# Minibinder design against a TPM domain-containing protein

The target was a TPM domain-containing protein from Pseudomonadota.

Target sequence: MGIRRIGKHLFTSRGKVYRAFSPDAFDAIERAIKASETRHAGQIRFVVEGALDGAPLFRDQPARERALDIFSQLRIWDTEHNNGVLIYLLLADHNVEIIADRGIDGRVGAGAWEAICREMEAEFRQGRFEQGVLRGIDRITAHLAEHFPRNGPNDNELPDAPVVV

Starting binder sequence: SKELKKELIKDFKKLAKKFGDDNIKKVMRKLLKKYKKDKELMNAIHAVIASYFGVIPKPSSELSEEEKKKEFEKIVEEKKKELKKMIELEN

Here is the predicted structure of the unmutated complex.
């Protein structure tokens, strides 16, 4: 129901992100992404948004469409082997979307991404936000390592730091 | 401006034709570089990119290069129509 969702997002404060993720949690997530690069040649980005606002909110934008906008704007598509992966968390909805570029998505079925999202969302419902994200990174890393193993110098094509929108 | 919006559509068509479907990233990079000072056009380019990655069938080892090209051309044509509508070239 779009009106109820809009109301929920209007009443969700930006401070909710920082209550869910301490600075230490963001550091741990960044380190986990960086450490994963020893196992794969792909790229992982984590983005968290507390709630939608502005035009996205009043259009009642689905979280997946928002994730695709972010995937484009952060140029996660812009890797040599099309192996970038976005983890997007929309806190007001407790919704996780994984957007994987063509190089990895074509080798991994949509069901695998959905299963990872469900695992992360289960942790988030228990208030374990850092743990949920670290779980997702580990699961995505396994897929990247299988299909894009590290075989030489690692060109880090995207930043590792989490993004708060 | 309307003139820059019309130029973007012409550039998209020209670059897509020149580079083909296997080089969509080169097209997007050139458009983002050329129009980087115009925030409205940059948003439109990013919207087209987001739409492309939202509907492009994932490649598989079983799709021929011809099949990939055909699917890409379908989606590029659809996105050109969307971009035209977004920037109201019919005014």
């Amino acid at each position: 129901m779009g009106i109820r969702r809009i109301g929920k997002h209007l009443f969700t404060s930006r401070g909710k992100v920082y209550r869910a993720f301490s600075p230490d949690a963001f550091d741990a997530i960044e380190r986990a992404i960086k450490a994963s690069e020893t196992r794969h040649a792909g790229q992982i980005r984590f983005v968290v948004e507390g709630a939608l606002d502005g035009a996205p909110l009043f259009r009642d934008q689905p979280a997946r469409e928002r994730a695709l906008d972010i995937f484009s704007q952060l140029r996660i598509w812009d890797t040599e082997h099309n192996n970038g992966v976005l983890i997007y968390l929309l806190l007001a909805d407790h919704n996780v979307e994984i957007i994987a570029d063509r190089g990895i998505d074509g080798r991994v079925g949509a069901g695998a991404w959905e299963a990872i999202c469900r695992e992360m969302e289960a942790e988030f419902r228990q208030g374990r936000f850092e743990q949920g994200v670290l779980r997702g990174i580990d699961r995505i890393t396994a897929h990247l390592a299988e299909h894009f193993p590290r075989n030489g110098p690692n060109d880090n094509e995207l930043p590792d730091a989490p993004v708060v929108v | 401006s309307k003139e820059l919006k019309k130029e973007l559509i012409k550039d998209f068509k020209k670059l897509a034709k020149k580079f083909g479907d296997d080089n969509i990233k080169k097209v997007m990079r050139k458009l983002l570089k050329k129009y980087k000072k115009d925030k409205e056009l940059m948003n439109a380019i990013h919207a087209v990119i987001a739409s492309y990655f939202g509907v492009i069938p994932k490649p598989s080892s079983e799709l021929s290069e011809e099949e990939k090209k055909k699917e890409f051309e379908k989606i590029v044509e659809e996105k050109k129509k969307e971009l035209k509508k977004m920037i109201e070239l019919e005014n």

Every structure and outcome here reflects a computational prediction, not a laboratory measurement.

## 1. M28V and G54V

The first mutant combined M28V in binder helix 2 with G54V in helix 3, and computed binding went down against the starting design, which remained the reference (the best design so far). Binder M28 had rested on target W77, while G54 only grazed target L68. The mutant could not be placed reliably. Valine may have been too short at 28 or too bulky at 54, but the two effects could not be separated.

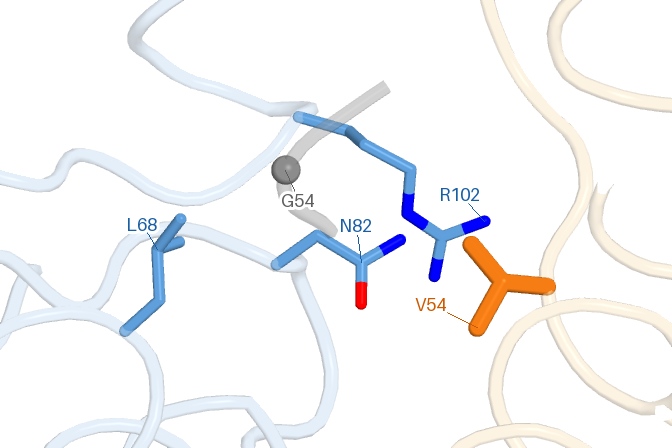
G54V overlaid on the reference pose near target L68, N82 and R102, with the old side chain in gray, the new one in orange and target residues in blue. Here and below, any dashes link polar atoms that lie close in one sampled model; the text counts only contacts that most of the models share.

## 2. A50F and F53Y

Making A50F and F53Y together in helix 3 brought a large predicted loss. In the reference, binder A50 sat against target L68, and F53 lay against target F71, W77 and R102. No dependable binding mode emerged for the mutant. Both changes added bulk, a ring at 50 and a hydroxyl at 53, so either might have crowded a close fit.

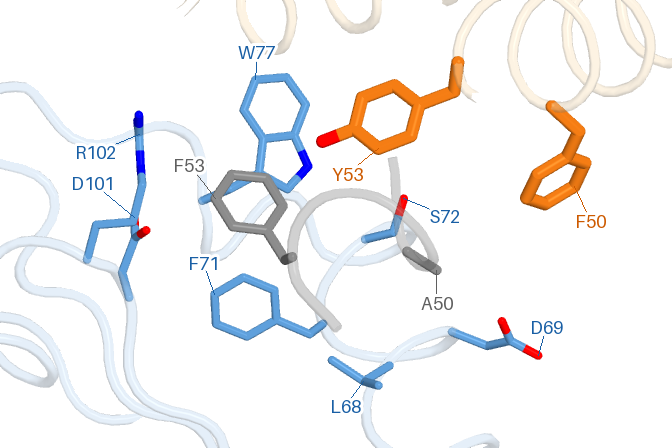
A50F and F53Y overlaid on the reference pose, with target residues including L68, F71, W77 and R102.

## 3. A50S

The single change A50S was predicted to weaken binding. The binder alanine's methyl group had met target L68, whereas the serine mutant's position on the target was uncertain. Serine is close to alanine in size, so a likely cause was the cost of taking a hydroxyl out of water and setting it beside a hydrophobic side chain.

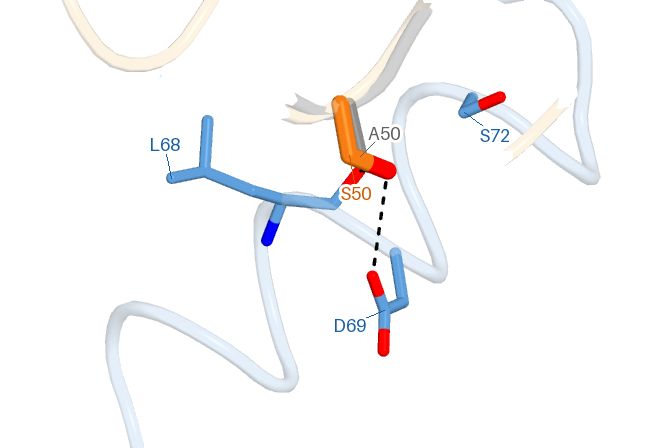
A50S beside target L68, D69 and S72.

## 4. I49E

With I49E in helix 3, computed binding went down sharply. Binder I49 had packed against target S72 and W77, and the mutant gave no trustworthy complex from which to read new contacts. Glutamate probably fitted poorly because it put a charge where a branched hydrocarbon had covered part of the tryptophan.

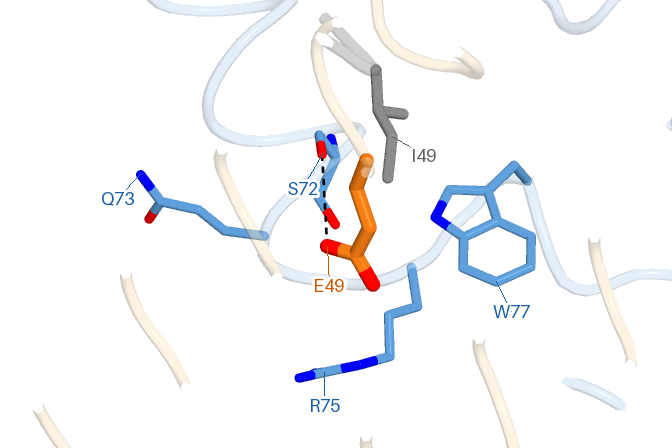
I49E with target S72, Q73, R75 and W77.

## 5. Y52Q

Y52Q, also in helix 3, produced a predicted loss. The binder tyrosine had formed a hydrogen bond with target R102. Glutamine can also form hydrogen bonds, but it is shorter and more flexible and may not have reached the arginine. The modelled complex was too uncertain to confirm this.

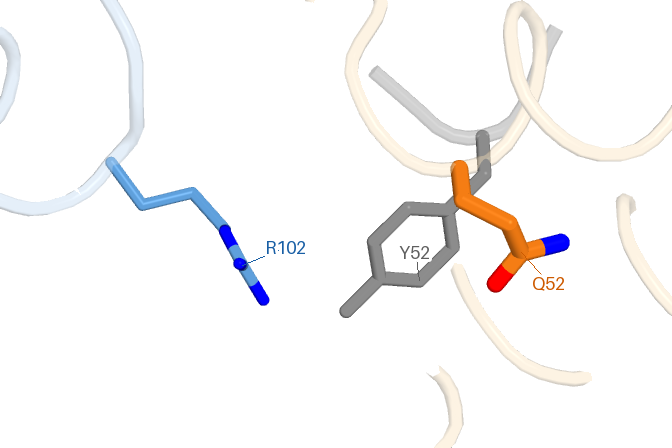
Y52Q next to target R102.

## 6. M28F

M28F in helix 2 gave a large predicted gain, and this mutant became the reference. Like the methionine before it, binder F28 packed against target W77. Nearby, binder K25 gained a hydrogen bond to the W77 backbone and a salt bridge with target D101, and no longer sat close to the positive charge of target R102. Binder Y52 also came to rest on R102. A rigid aromatic ring plausibly matched the tryptophan better than a flexible chain had.

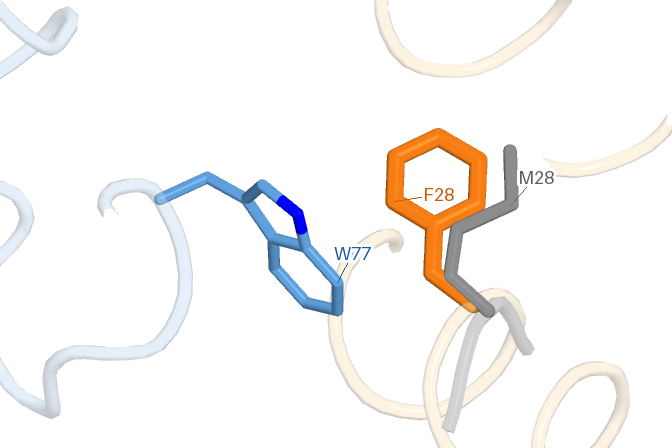
M28F alongside target W77.

## 7. F28M and F53L

Pairing the reversal F28M with F53L was predicted to weaken binding greatly. In the reference, both binder phenylalanines touched target W77, and F53 also touched target F71. The mutant had no reliable placement. Removing both rings may have left too little packing around W77, although this mutant alone could not show how much each change mattered.

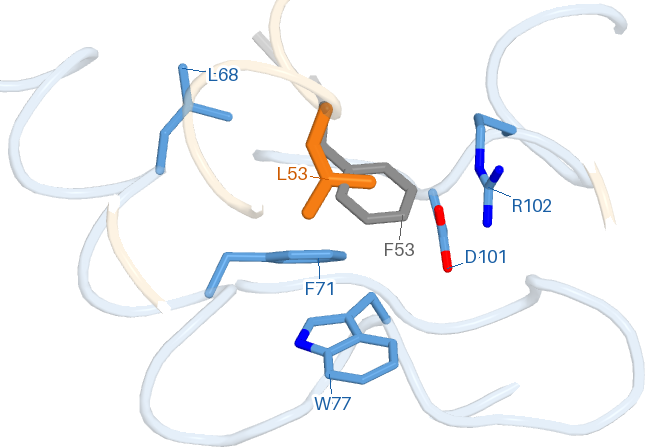
F53L among target L68, F71, W77, D101 and R102.

## 8. I49R

A large predicted loss followed I49R. Binder I49 had been lying against target S72 and W77, and the arginine's contacts could not be established. Since glutamate had also fared badly here, the position seemed to need a compact hydrophobic side chain and to tolerate neither sign of charge.

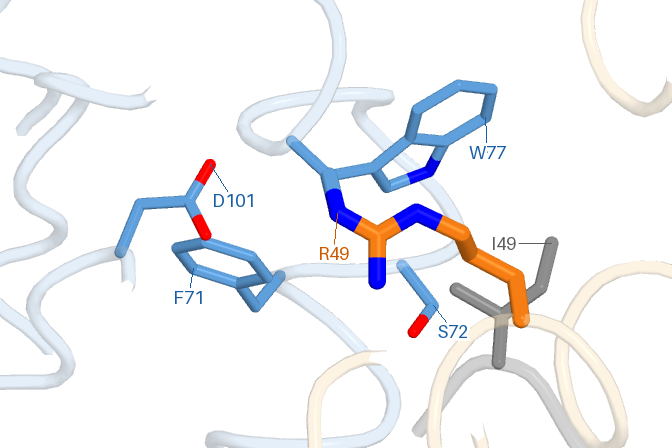
I49R near target F71, S72, W77 and D101.

## 9. D21E and F53L

When D21E, in a binder loop, was combined with F53L, computed binding went up, and both changes were carried forward. Binder D21 had formed a salt bridge with target R102, but E21 found no lasting partner. Binder L53 kept the packing on target F71 and W77 and also reached R102.

Elsewhere, binder K25 lost its bonds to target D101 and the W77 backbone and again lay near the like charge of R102, while binder Y52 lost its hydrogen bond to that arginine. These mostly unfavorable shifts did not explain the gain, and neither change could be credited alone. Leucine was at least acceptable at 53 with F28 present.

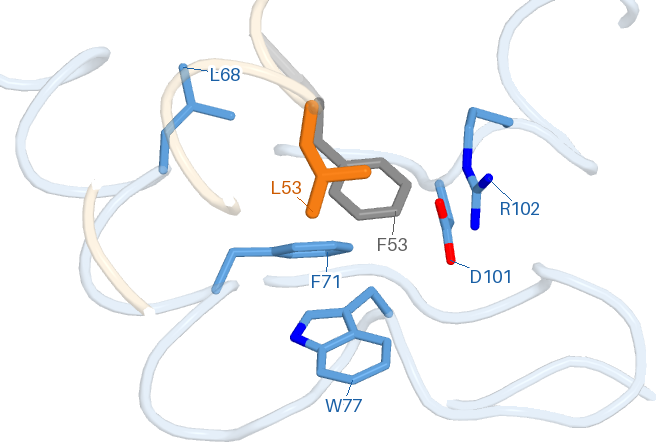
F53L shown with target L68, F71, W77, D101 and R102.

## 10. F28M

Made on its own, F28M sent computed binding steeply down, so the reference kept F28. The binder methionine still touched target W77, and no other contact changed. Together with mutant 6, this isolated the benefit of phenylalanine in two backgrounds. The difference presumably lay in the quality of the packing, with a flat ring covering the tryptophan more effectively.

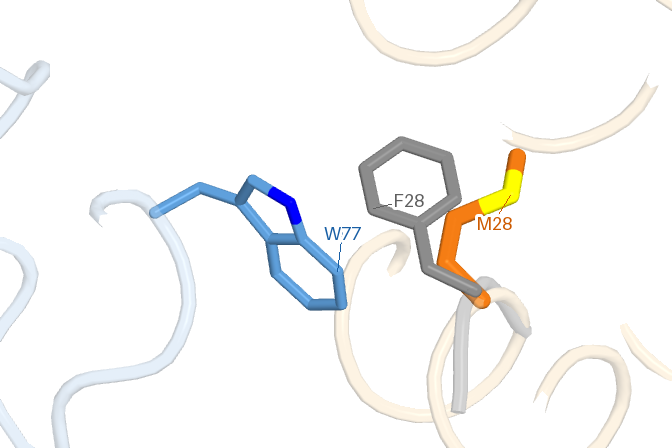
F28M beside target W77.

## 11. K25I

The helix 2 change K25I led to a large predicted loss. Binder K25 had lain along target W77 and formed hydrogen bonds to target N82 and the backbone of T79 and E80, despite being near the positive R102. The mutant could not be positioned with confidence. Isoleucine's branched, nonpolar side chain offers no hydrogen bonds, which probably made it a poor match for this polar target loop.

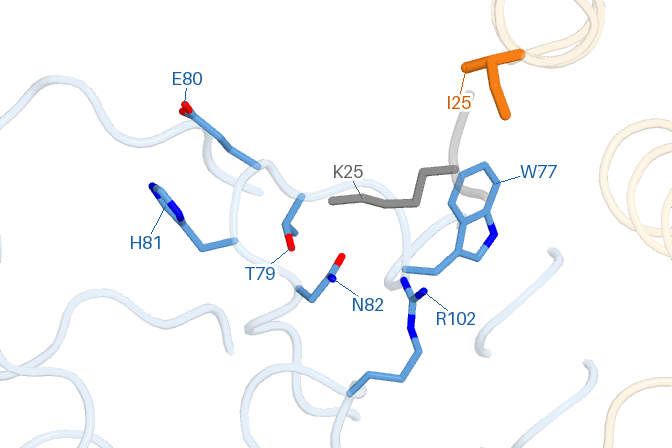
K25I overlaid on the reference pose, with target residues including W77, T79, E80, N82 and R102.

## 12. A50L

A50L was predicted to weaken binding by a wide margin. In the reference, binder A50 touched target L68 and D69, whereas L50 touched L68 and S72, and the binder shifted on the target. Binder R29 lost its packing on target W77, although K25 gained a hydrogen bond to that residue's backbone. The larger side chain seemed to have pushed helix 3 out of a close seat that alanine allowed.

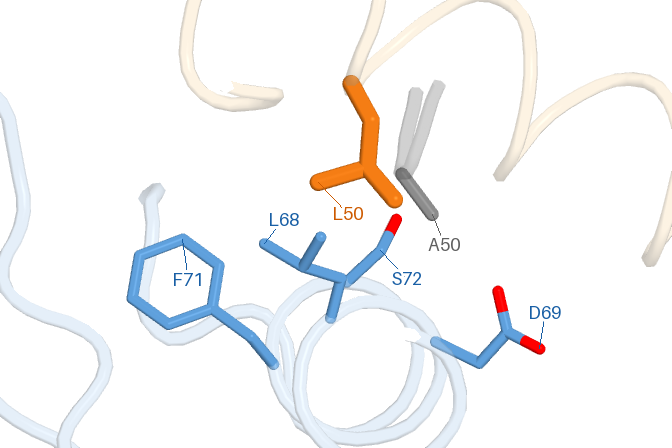
A50L with target L68, D69, F71 and S72.

## 13. K25S and P57N

K25S in helix 2 and P57N in helix 3 together yielded a predicted gain, and both entered the reference. Binder S25 gave up the lysine's hydrogen bonds to target T79, E80 and N82, but stayed against W77 and replaced the like-charge encounter with target R102 with a hydrogen bond. Binder P57 had made no stable contact, whereas N57 bonded to the backbone of target A100, and the neighboring binder I56 now leaned on R102.

Relief of charge repulsion, the new bonds or the removal of a proline from a helix could each have helped. Neither change was tested separately.

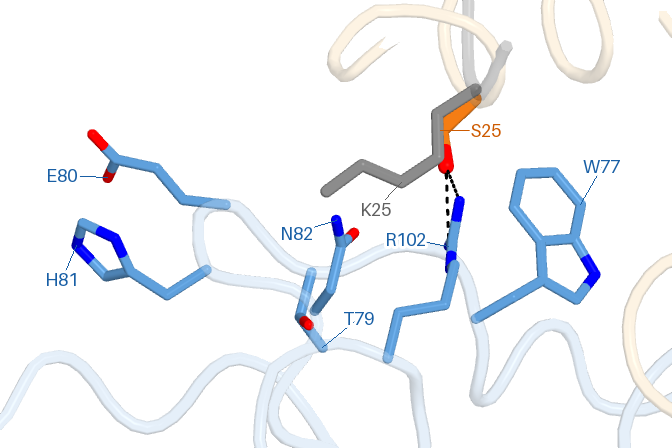
K25S near target W77, T79, E80, H81, N82 and R102.

## 14. L32Y and I56L

Computed binding went down with L32Y in helix 2 and I56L in helix 3. Binder L32 had touched only target W77, and Y32 added packing on target R75 and a hydrogen bond to the S72 backbone. Binder L56 stayed against target R102. However, binder H46 lost hydrogen bonds to S72, and N57 lost its bond to target A100. The tyrosine may have competed with H46 for S72, or the leucine may have disturbed its neighbor N57.

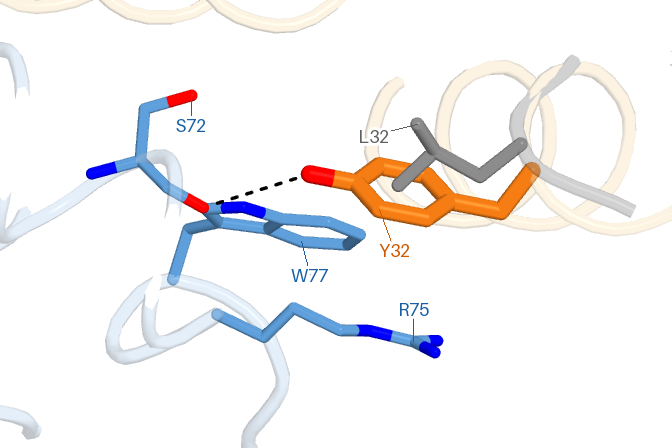
L32Y beside target S72, R75 and W77.

## 15. S25I and I49M

Combining S25I with I49M caused a large predicted loss. Binder I25 touched target W77 and R102 but lacked the serine's hydrogen bond, while M49 kept the isoleucine's partners, target S72 and W77. Binder F28 came away from W77, R29 stopped packing on target D78, and N57 lost its bond to target A100. The result echoed K25I and suggested again that isoleucine suited position 25 poorly, though I49M may have contributed.

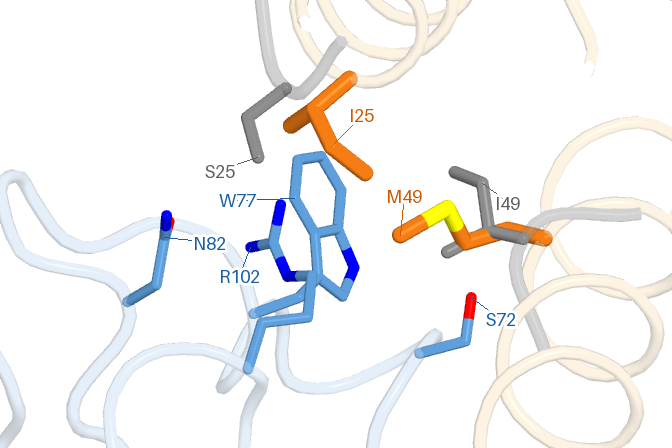
S25I and I49M with target S72, W77, N82 and R102.

## The final design and what the target favored

The best design was mutant 13, which carried D21E, K25S, M28F, F53L and P57N and showed a large predicted gain over the start, with a confidently modelled interface.

Final binder sequence: SKELKKELIKDFKKLAKKFGEDNISKVFRKLLKKYKKDKELMNAIHAVIASYLGVINKPSSELSEEEKKKEFEKIVEEKKKELKKMIELEN

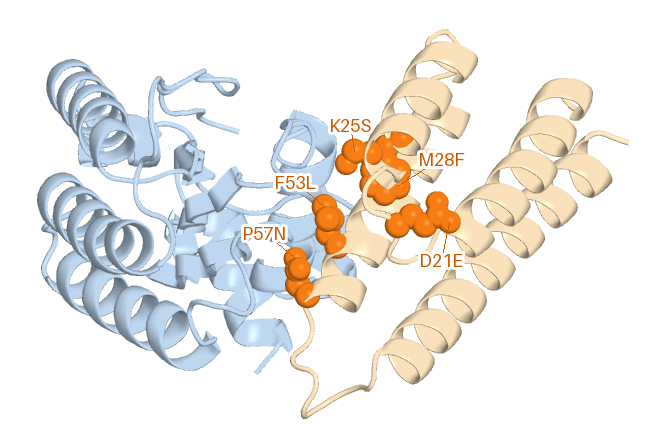
The whole final complex, with the target in pale blue, the binder in pale orange and side chains that differ from the start as orange spheres.

The predictions favored a binder that surrounded target W77 using positions 25, 28, 29, 32, 49 and 53. The clearest preference was for an aromatic phenylalanine at 28, supported by hydrophobic side chains: leucine at 32, isoleucine at 49, and leucine or phenylalanine at 53. Position 50, facing target L68, did best with small, nonpolar alanine.

Around this core, the favored design made polar contacts, from binder H46 to target S72, R29 to target D78, S25 to target R102 and N57 to the backbone of target A100, while binder I56 packed against R102. The evidence for S25 and N57 applied to them as a pair.

The predictions argued against charge at 49, bulk or a hydroxyl at 50, methionine at 28, isoleucine at 25 and, in the starting background, glutamine at 52. They also cautioned against judging a change by its own new contacts, since these could come with losses elsewhere in the interface.